Target, a DUF4280 domain-containing protein from Hymenobacter: MADRPSHEYIQAGALLQCDKGSLPCPLSVPPRTPTVGGQPWCNTNDRDPVVNRLNFGVCAVTQKACPATCQPTQWQNVQTSVDVAGRPALLDSSFIMCAVGGRLTFLTSGQLV

Starting nanobody, numbered sequentially along its chain: QVQLVESGGGPVEAGGSLRLSCAASGRTFSIIYMAWFRQAPGKEREFLSVLIWGTGRTSIADSVKGRFTMSRDPAKITVYLQMNGLKPEDTAVYYCAAARKPRFRRRRSPGFYDDWGQGTQVTVSS

Predicted starting complex, target first:
Amino acid sequence: MADRPSHEYIQAGALLQCDKGSLPCPLSVPPRTPTVGGQPWCNTNDRDPVVNRLNFGVCAVTQKACPATCQPTQWQNVQTSVDVAGRPALLDSSFIMCAVGGRLTFLTSGQLV
Amino acid sequence: QVQLVESGGGPVEAGGSLRLSCAASGRTFSIIYMAWFRQAPGKEREFLSVLIWGTGRTSIADSVKGRFTMSRDPAKITVYLQMNGLKPEDTAVYYCAAARKPRFRRRRSPGFYDDWGQGTQVTVSS
């Protein structure tokens, strides 16, 4: 079988990890279409610590709780050809840097099928 | 490393029910997925179900949908397979598996999983 790179789109409930955090975090998203199994797809707007409920525990850089200091920048390595509610879709290989210094990456896509 | 121990198997009459358990120990904080497979004599391992550990969301193979359900107890670091309406063709060794590395796609393949239990025998008599 041919080896293929990962190309899964991200949906709500995907697990994020920050390499400076103490806990992974499921990505919460606002209601939108499209959905898979009742879960909306994620897009490049899903980087707001309040709206998306980002919390990676205690930050190794600041020694403070993540939500108080979390400053996500811009999603990288996204699928610009696929639109989710007006913004590019996120991929399993997408990542975002926090201005504090952490790198946020996916552990799961939120998909089960 | 994660150690997995299945239990709850045994003989059961057709139409009956069993609940399998799989308790995890070791480096359990690294578990991303848990899954159930089975292997009947002379056959390849068959995917039954997968669970995302962090959320508890599950997916069940079509062949057993409506009869089998997967669940978890986070406090005991244990997953369950509830099997109802058992048939003789469900006779197999049932395996628990865990994935600890970020992987995508192919969750139904045995190669997706890093750790395996020794299995528990389920025998369904007619």

Every structure and binding effect here was computed, not measured, so read each as a prediction.

## Variant 1: Y33R and F104H

Modeling suggested that Y33R in CDR1 and F104H in CDR3 together loosened binding relative to the starting nanobody. Y33 had rested against target T108, and F104 against target E8, D92 and F106 through S109. The variant could not be placed confidently, so it is only an inference that more polar side chains suited these sites less well. The starting design remained the current lead.

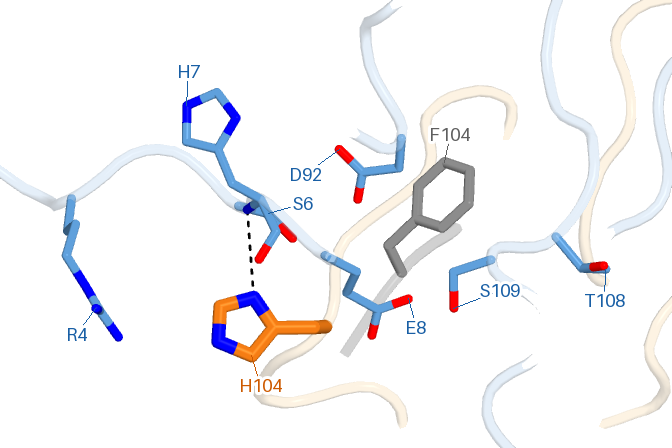
F104H near target E8, D92 and T108, with the old side chain gray, the new one orange and target residues blue. Each close-up shows one of several predicted models, with close polar atoms joined by dashes; only those that persist from model to model count as bonds in the text.

## Variant 2: F104Y and R105G

The model said that F104Y with R105G weakened the interface. Binder R105 had touched target E8 and made a backbone hydrogen bond to it, while lying near the like charge of target R4. No reliable pose emerged, but any relief from repulsion may have been outweighed by a floppier loop or the added hydroxyl at 104.

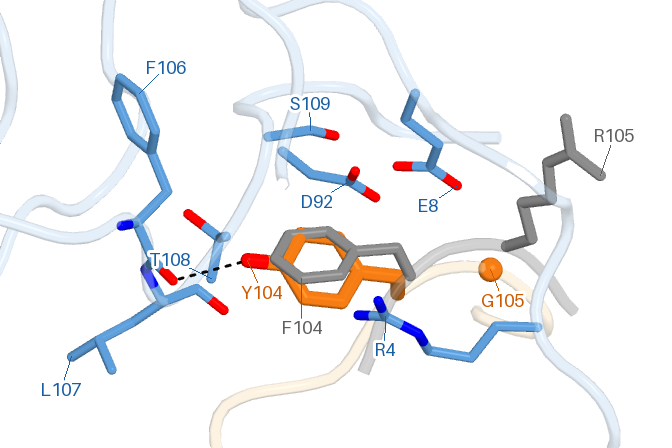
F104Y and R105G beside target R4, E8 and D92.

## Variant 3: G54E

With G54E in CDR2, interaction with the target was predicted to be favored. Glycine had only grazed target L15, whereas glutamate lay against both L15 and P24. No salt bridge appeared, so the benefit probably came from the side chain's carbons covering a nonpolar patch. This variant became the current lead.

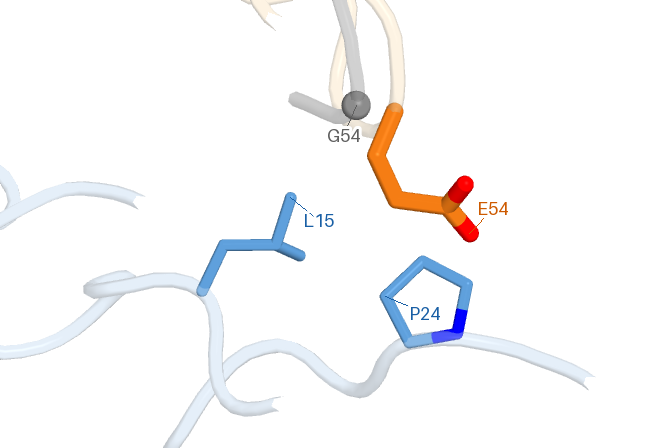
G54E with target L15 and P24.

## Variant 4: F104W

Compared with the current lead, F104W loosened predicted binding sharply. Phenylalanine had fitted among target E8, D92 and F106 through S109, but the tryptophan variant gave no trustworthy pose. The larger ring may have been hard to accommodate in this particular sequence, and the variant was dropped.

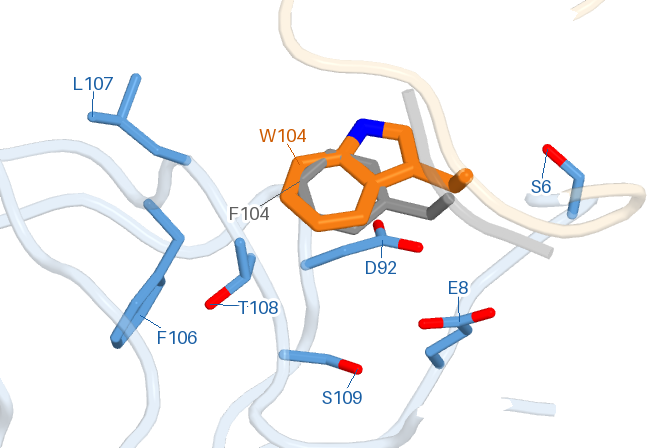
F104W amid target E8, D92 and F106 through S109.

## Variant 5: I32V

According to the model, I32V in CDR1 left the interface about as strong as before. Isoleucine had skimmed target L107 and T108, while valine settled on T108. Binder Y33 gained a hydrogen bond to the target Q111 backbone, R57 reached target Q39, and E54 shifted from target P24 to P26, but F104 lost target E8. These changes apparently balanced out, and valine was not kept.

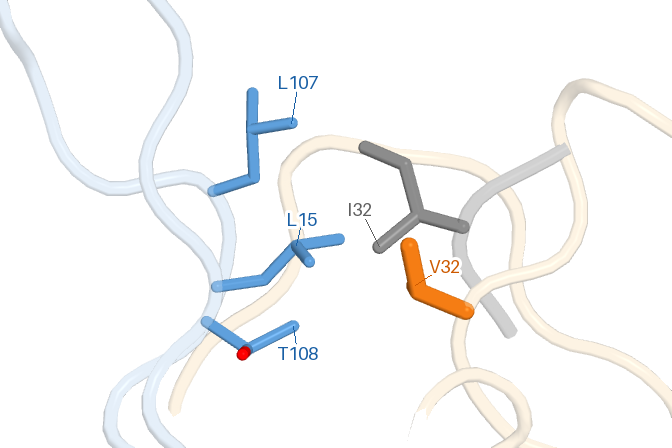
I32V near target L15, L107 and T108.

## Variant 6: Y33D

Under Y33D, the computed interaction was strongly disfavored. The tyrosine had leaned on target T108, and no dependable placement was found for its replacement. Aspartate is short and costly to strip of water, which plausibly made it a poor substitute for an aromatic ring.

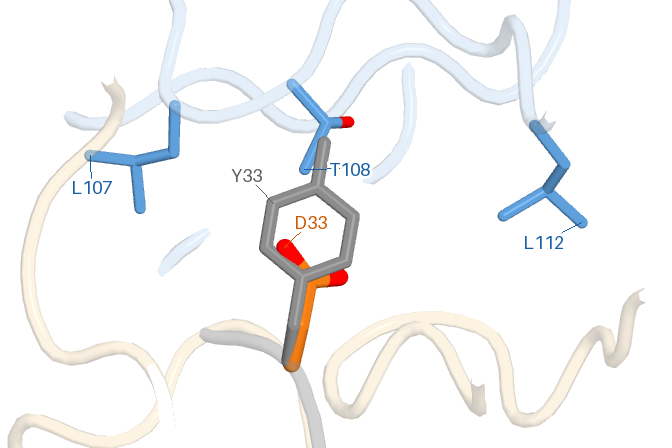
Y33D laid onto the earlier design's pose, near target L107, T108 and L112.

## Variant 7: R57K and F104P

Modeling suggested that R57K with F104P greatly loosened binding. Binder R57 had hydrogen-bonded to the target G110 backbone and touched target L112. Lysine offers fewer hydrogen-bonding options, while proline removes the broad aromatic contact at 104 and constrains the backbone. With the pose uncertain and both changed together, neither could be singled out.

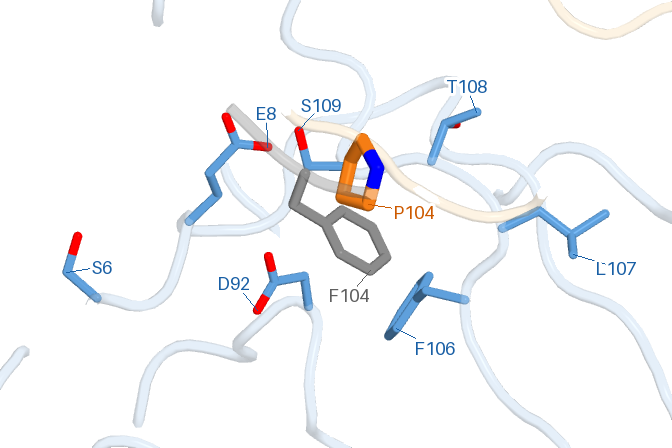
F104P beside target E8, D92 and F106 through S109.

## Variant 8: I32L

The model said that I32L strengthened the interface substantially. Leucine packed against target L107 and T108, which isoleucine had only brushed, and binder I52 gained contact with target G110. E54 and R57 shifted their contacts as in the neutral I32V variant, so those shifts probably mattered less. Leucine branches farther from the backbone than isoleucine or valine, which may have helped it cover this strand. It joined G54E in the current lead.

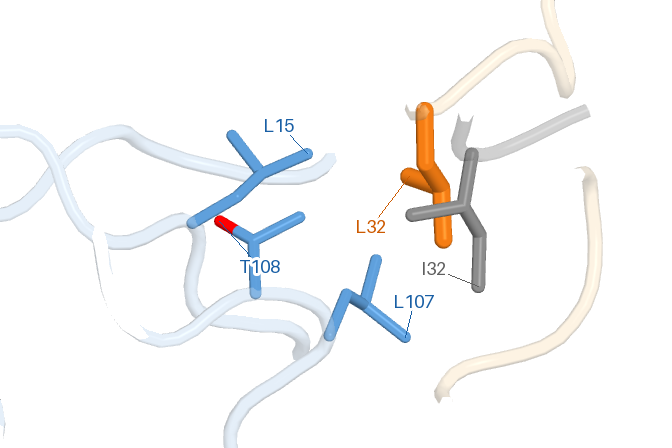
I32L with target L15, L107 and T108.

## Variant 9: F104N

With F104N, interaction was predicted to be heavily disfavored. The extensive contacts of F104, including target F106 and L107, gave way to an unresolved pose. A small polar amide presumably could not replace the ring's packing surface.

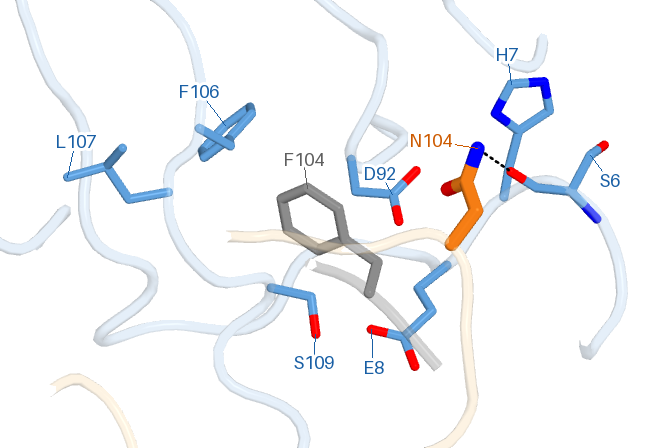
F104N near target E8, D92, F106 and L107.

## Variant 10: I52L and T58Y

The modeled complex suggested that I52L and T58Y, both in CDR2, tightened binding. Leucine kept the contacts with target G110 and L112 and added T108, whereas position 58 hardly reached target L112 before or after. That points toward leucine, although neither mutation was tested alone. Both were carried forward.

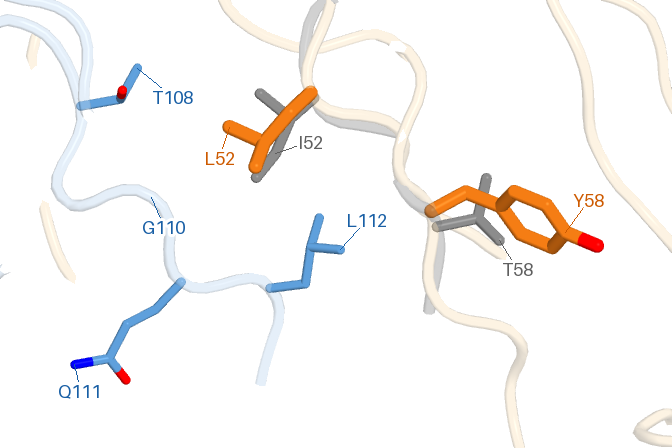
I52L and T58Y beside target T108, G110 and L112.

## Variant 11: R107M

In the model, R107M in CDR3 weakened the interface. Arginine had formed a salt bridge with target E8, hydrogen-bonded to the target backbone at Q111 and V113, and lain along Q111 and L112. Methionine retained only the L112 contact, suggesting that the charged, hydrogen-bonding tip mattered. The current lead kept arginine.

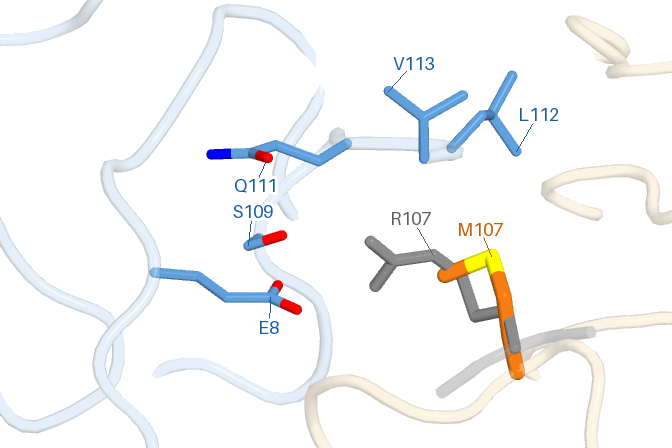
R107M with target E8, Q111, L112 and V113.

## Variant 12: Y33S and L52K

Under Y33S and L52K, interaction was expected to be strongly disfavored. Both original residues had touched target T108, and L52 also met target G110 and L112. No convincing pose was obtained, but losing the ring, putting a charge into a nonpolar contact, or both could explain the decline.

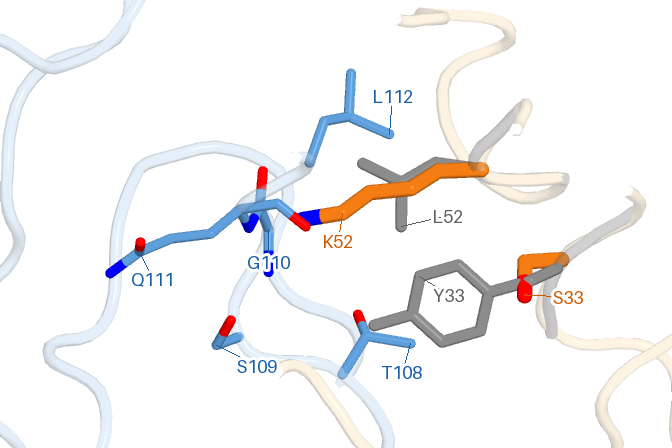
L52K and Y33S laid onto the earlier design's pose, near target T108, G110 and L112.

## Variant 13: T55V and F104W

The modeled complex indicated that T55V with F104W tightened binding, and both entered the current lead. Threonine had scarcely reached target G13, while valine rested on target P26, a good nonpolar match. Tryptophan kept all of phenylalanine's partners. Binder V50 also gained target L112, and R57 added a hydrogen bond to the target A12 backbone.

F104W alone had fared far worse in variant 4. T55V or the intervening mutations at 32, 52 and 58 may have made it tolerable, but this pair did not show that tryptophan itself helped.

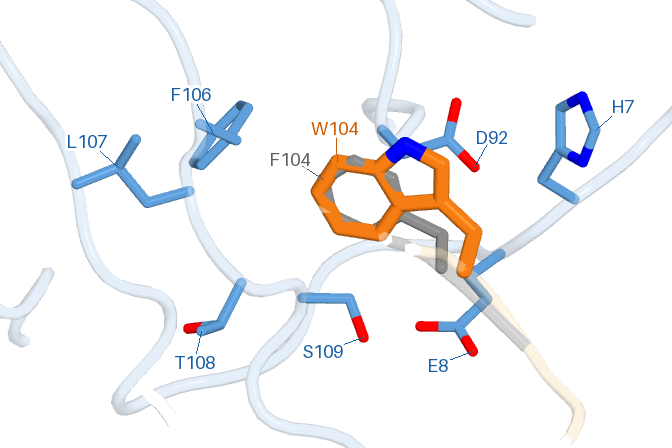
F104W among target H7, E8, D92 and F106 through S109.

## Variant 14: L32I and L52R

The model said that L32I with L52R severely weakened the interface. Between them, the leucines had covered target L107, T108, G110 and L112, and the variant had no well-defined pose. Altered branching at 32 and a bulky charge at 52 could each have disrupted that packing.

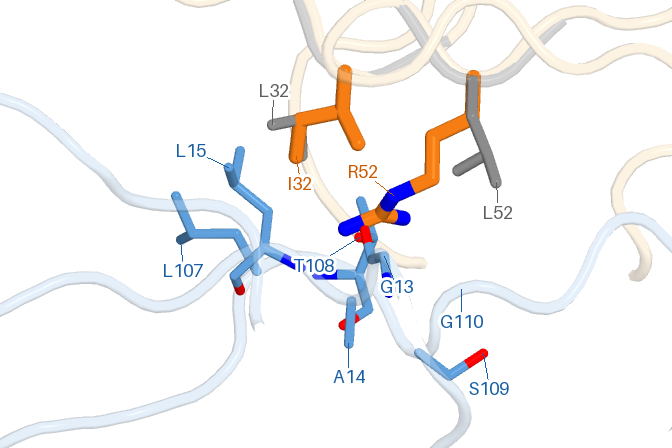
L52R and L32I laid onto the earlier design's pose, near target L15, L107, T108 and G110.

## Variant 15: L52S and R105Y

With L52S and R105Y, the predicted interaction was disfavored. Serine lost target T108 and G110 and only skimmed L112, while binder R57 lost its bond to target A12. Tyrosine kept the backbone hydrogen bond to target E8 and traded packing there for target P5, also bonding to its backbone. Binder V55 gained target G13. The lost packing at 52 probably outweighed these gains, though it was not isolated.

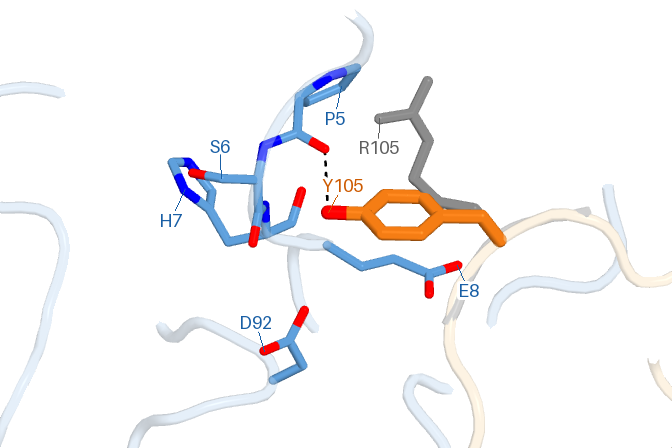
R105Y beside target P5, S6, H7 and E8.

## Variant 16: Y33L and W104Y

The modeled complex suggested that Y33L with W104Y loosened binding. L33 made only glancing contact with target T108, and binder L52 lost that residue too. Y104 hydrogen-bonded to the target F106 backbone but no longer packed against F106 or L107. The new bond apparently did not repay the combined loss of packing.

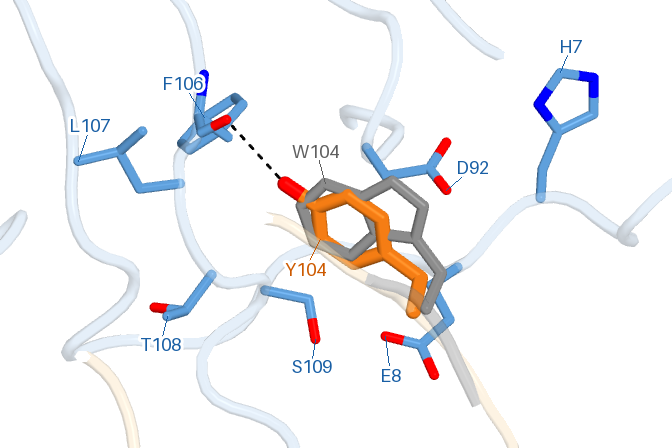
W104Y near target E8, D92, F106 and L107.

## Variant 17: L32I

According to the model, L32I alone greatly weakened the interface. Isoleucine kept target T108 but lost L107, and binder L52 lost target T108 and L112. New hydrogen bonds from Y33 to target T108 and the Q111 backbone did not compensate. This reversal mirrored variant 8, and leucine stayed.

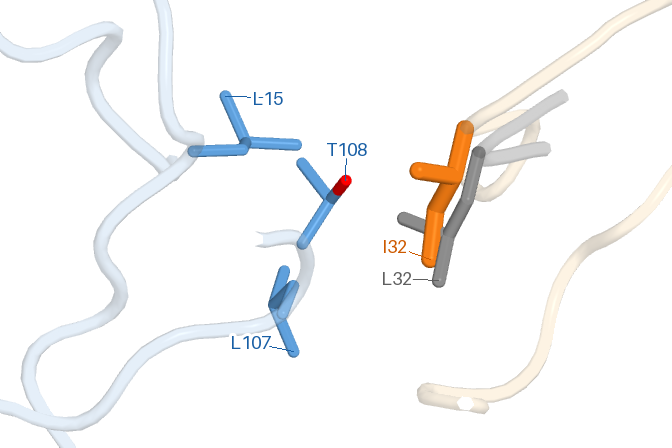
L32I with target L15, L107 and T108.

## The resulting design

The best design was variant 13, carrying I32L, I52L, G54E, T55V, T58Y and F104W. It had a confidently modeled interface and was predicted to bind far better than the start.

Final sequence: QVQLVESGGGPVEAGGSLRLSCAASGRTFSILYMAWFRQAPGKEREFLSVLLWEVGRYSIADSVKGRFTMSRDPAKITVYLQMNGLKPEDTAVYYCAAARKPRWRRRRSPGFYDDWGQGTQVTVSS

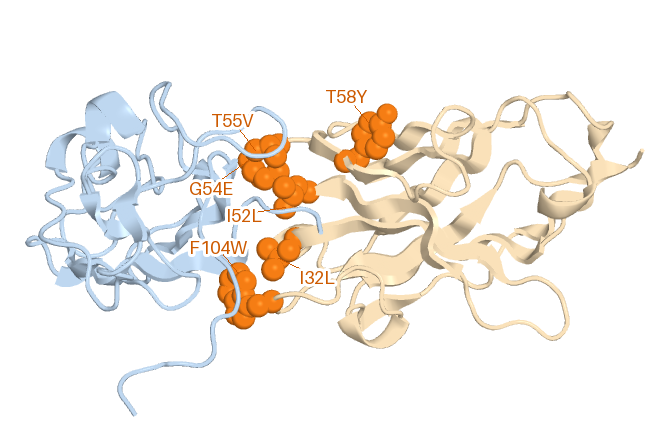
The final complex, with the target pale blue, the binder pale orange and side chains that differ from the start as orange spheres.

## What this target wants

The predictions favored close packing along target F106 through L112. The clearest preference was leucine at binder position 32, over isoleucine or valine. Leucine at 52, tyrosine at 33 and a large aromatic at 104 completed this core, with tryptophan acceptable only in the later sequence context. Nearby, glutamate at 54 and valine at 55 together covered target L15 and P26.

Among polar contacts, the predictions favored arginine at binder position 107, pairing with target E8 and bonding to the V113 backbone. Binder R57 and R105 supplied further hydrogen bonds, though neither was changed alone.

The predictions argued against aspartate at 33, asparagine at 104 and methionine at 107. Paired mutations also cautioned against small or charged residues at 33 and 52, and against histidine, tyrosine or proline at 104. Variants that gained hydrogen bonds while giving up core packing fared worse.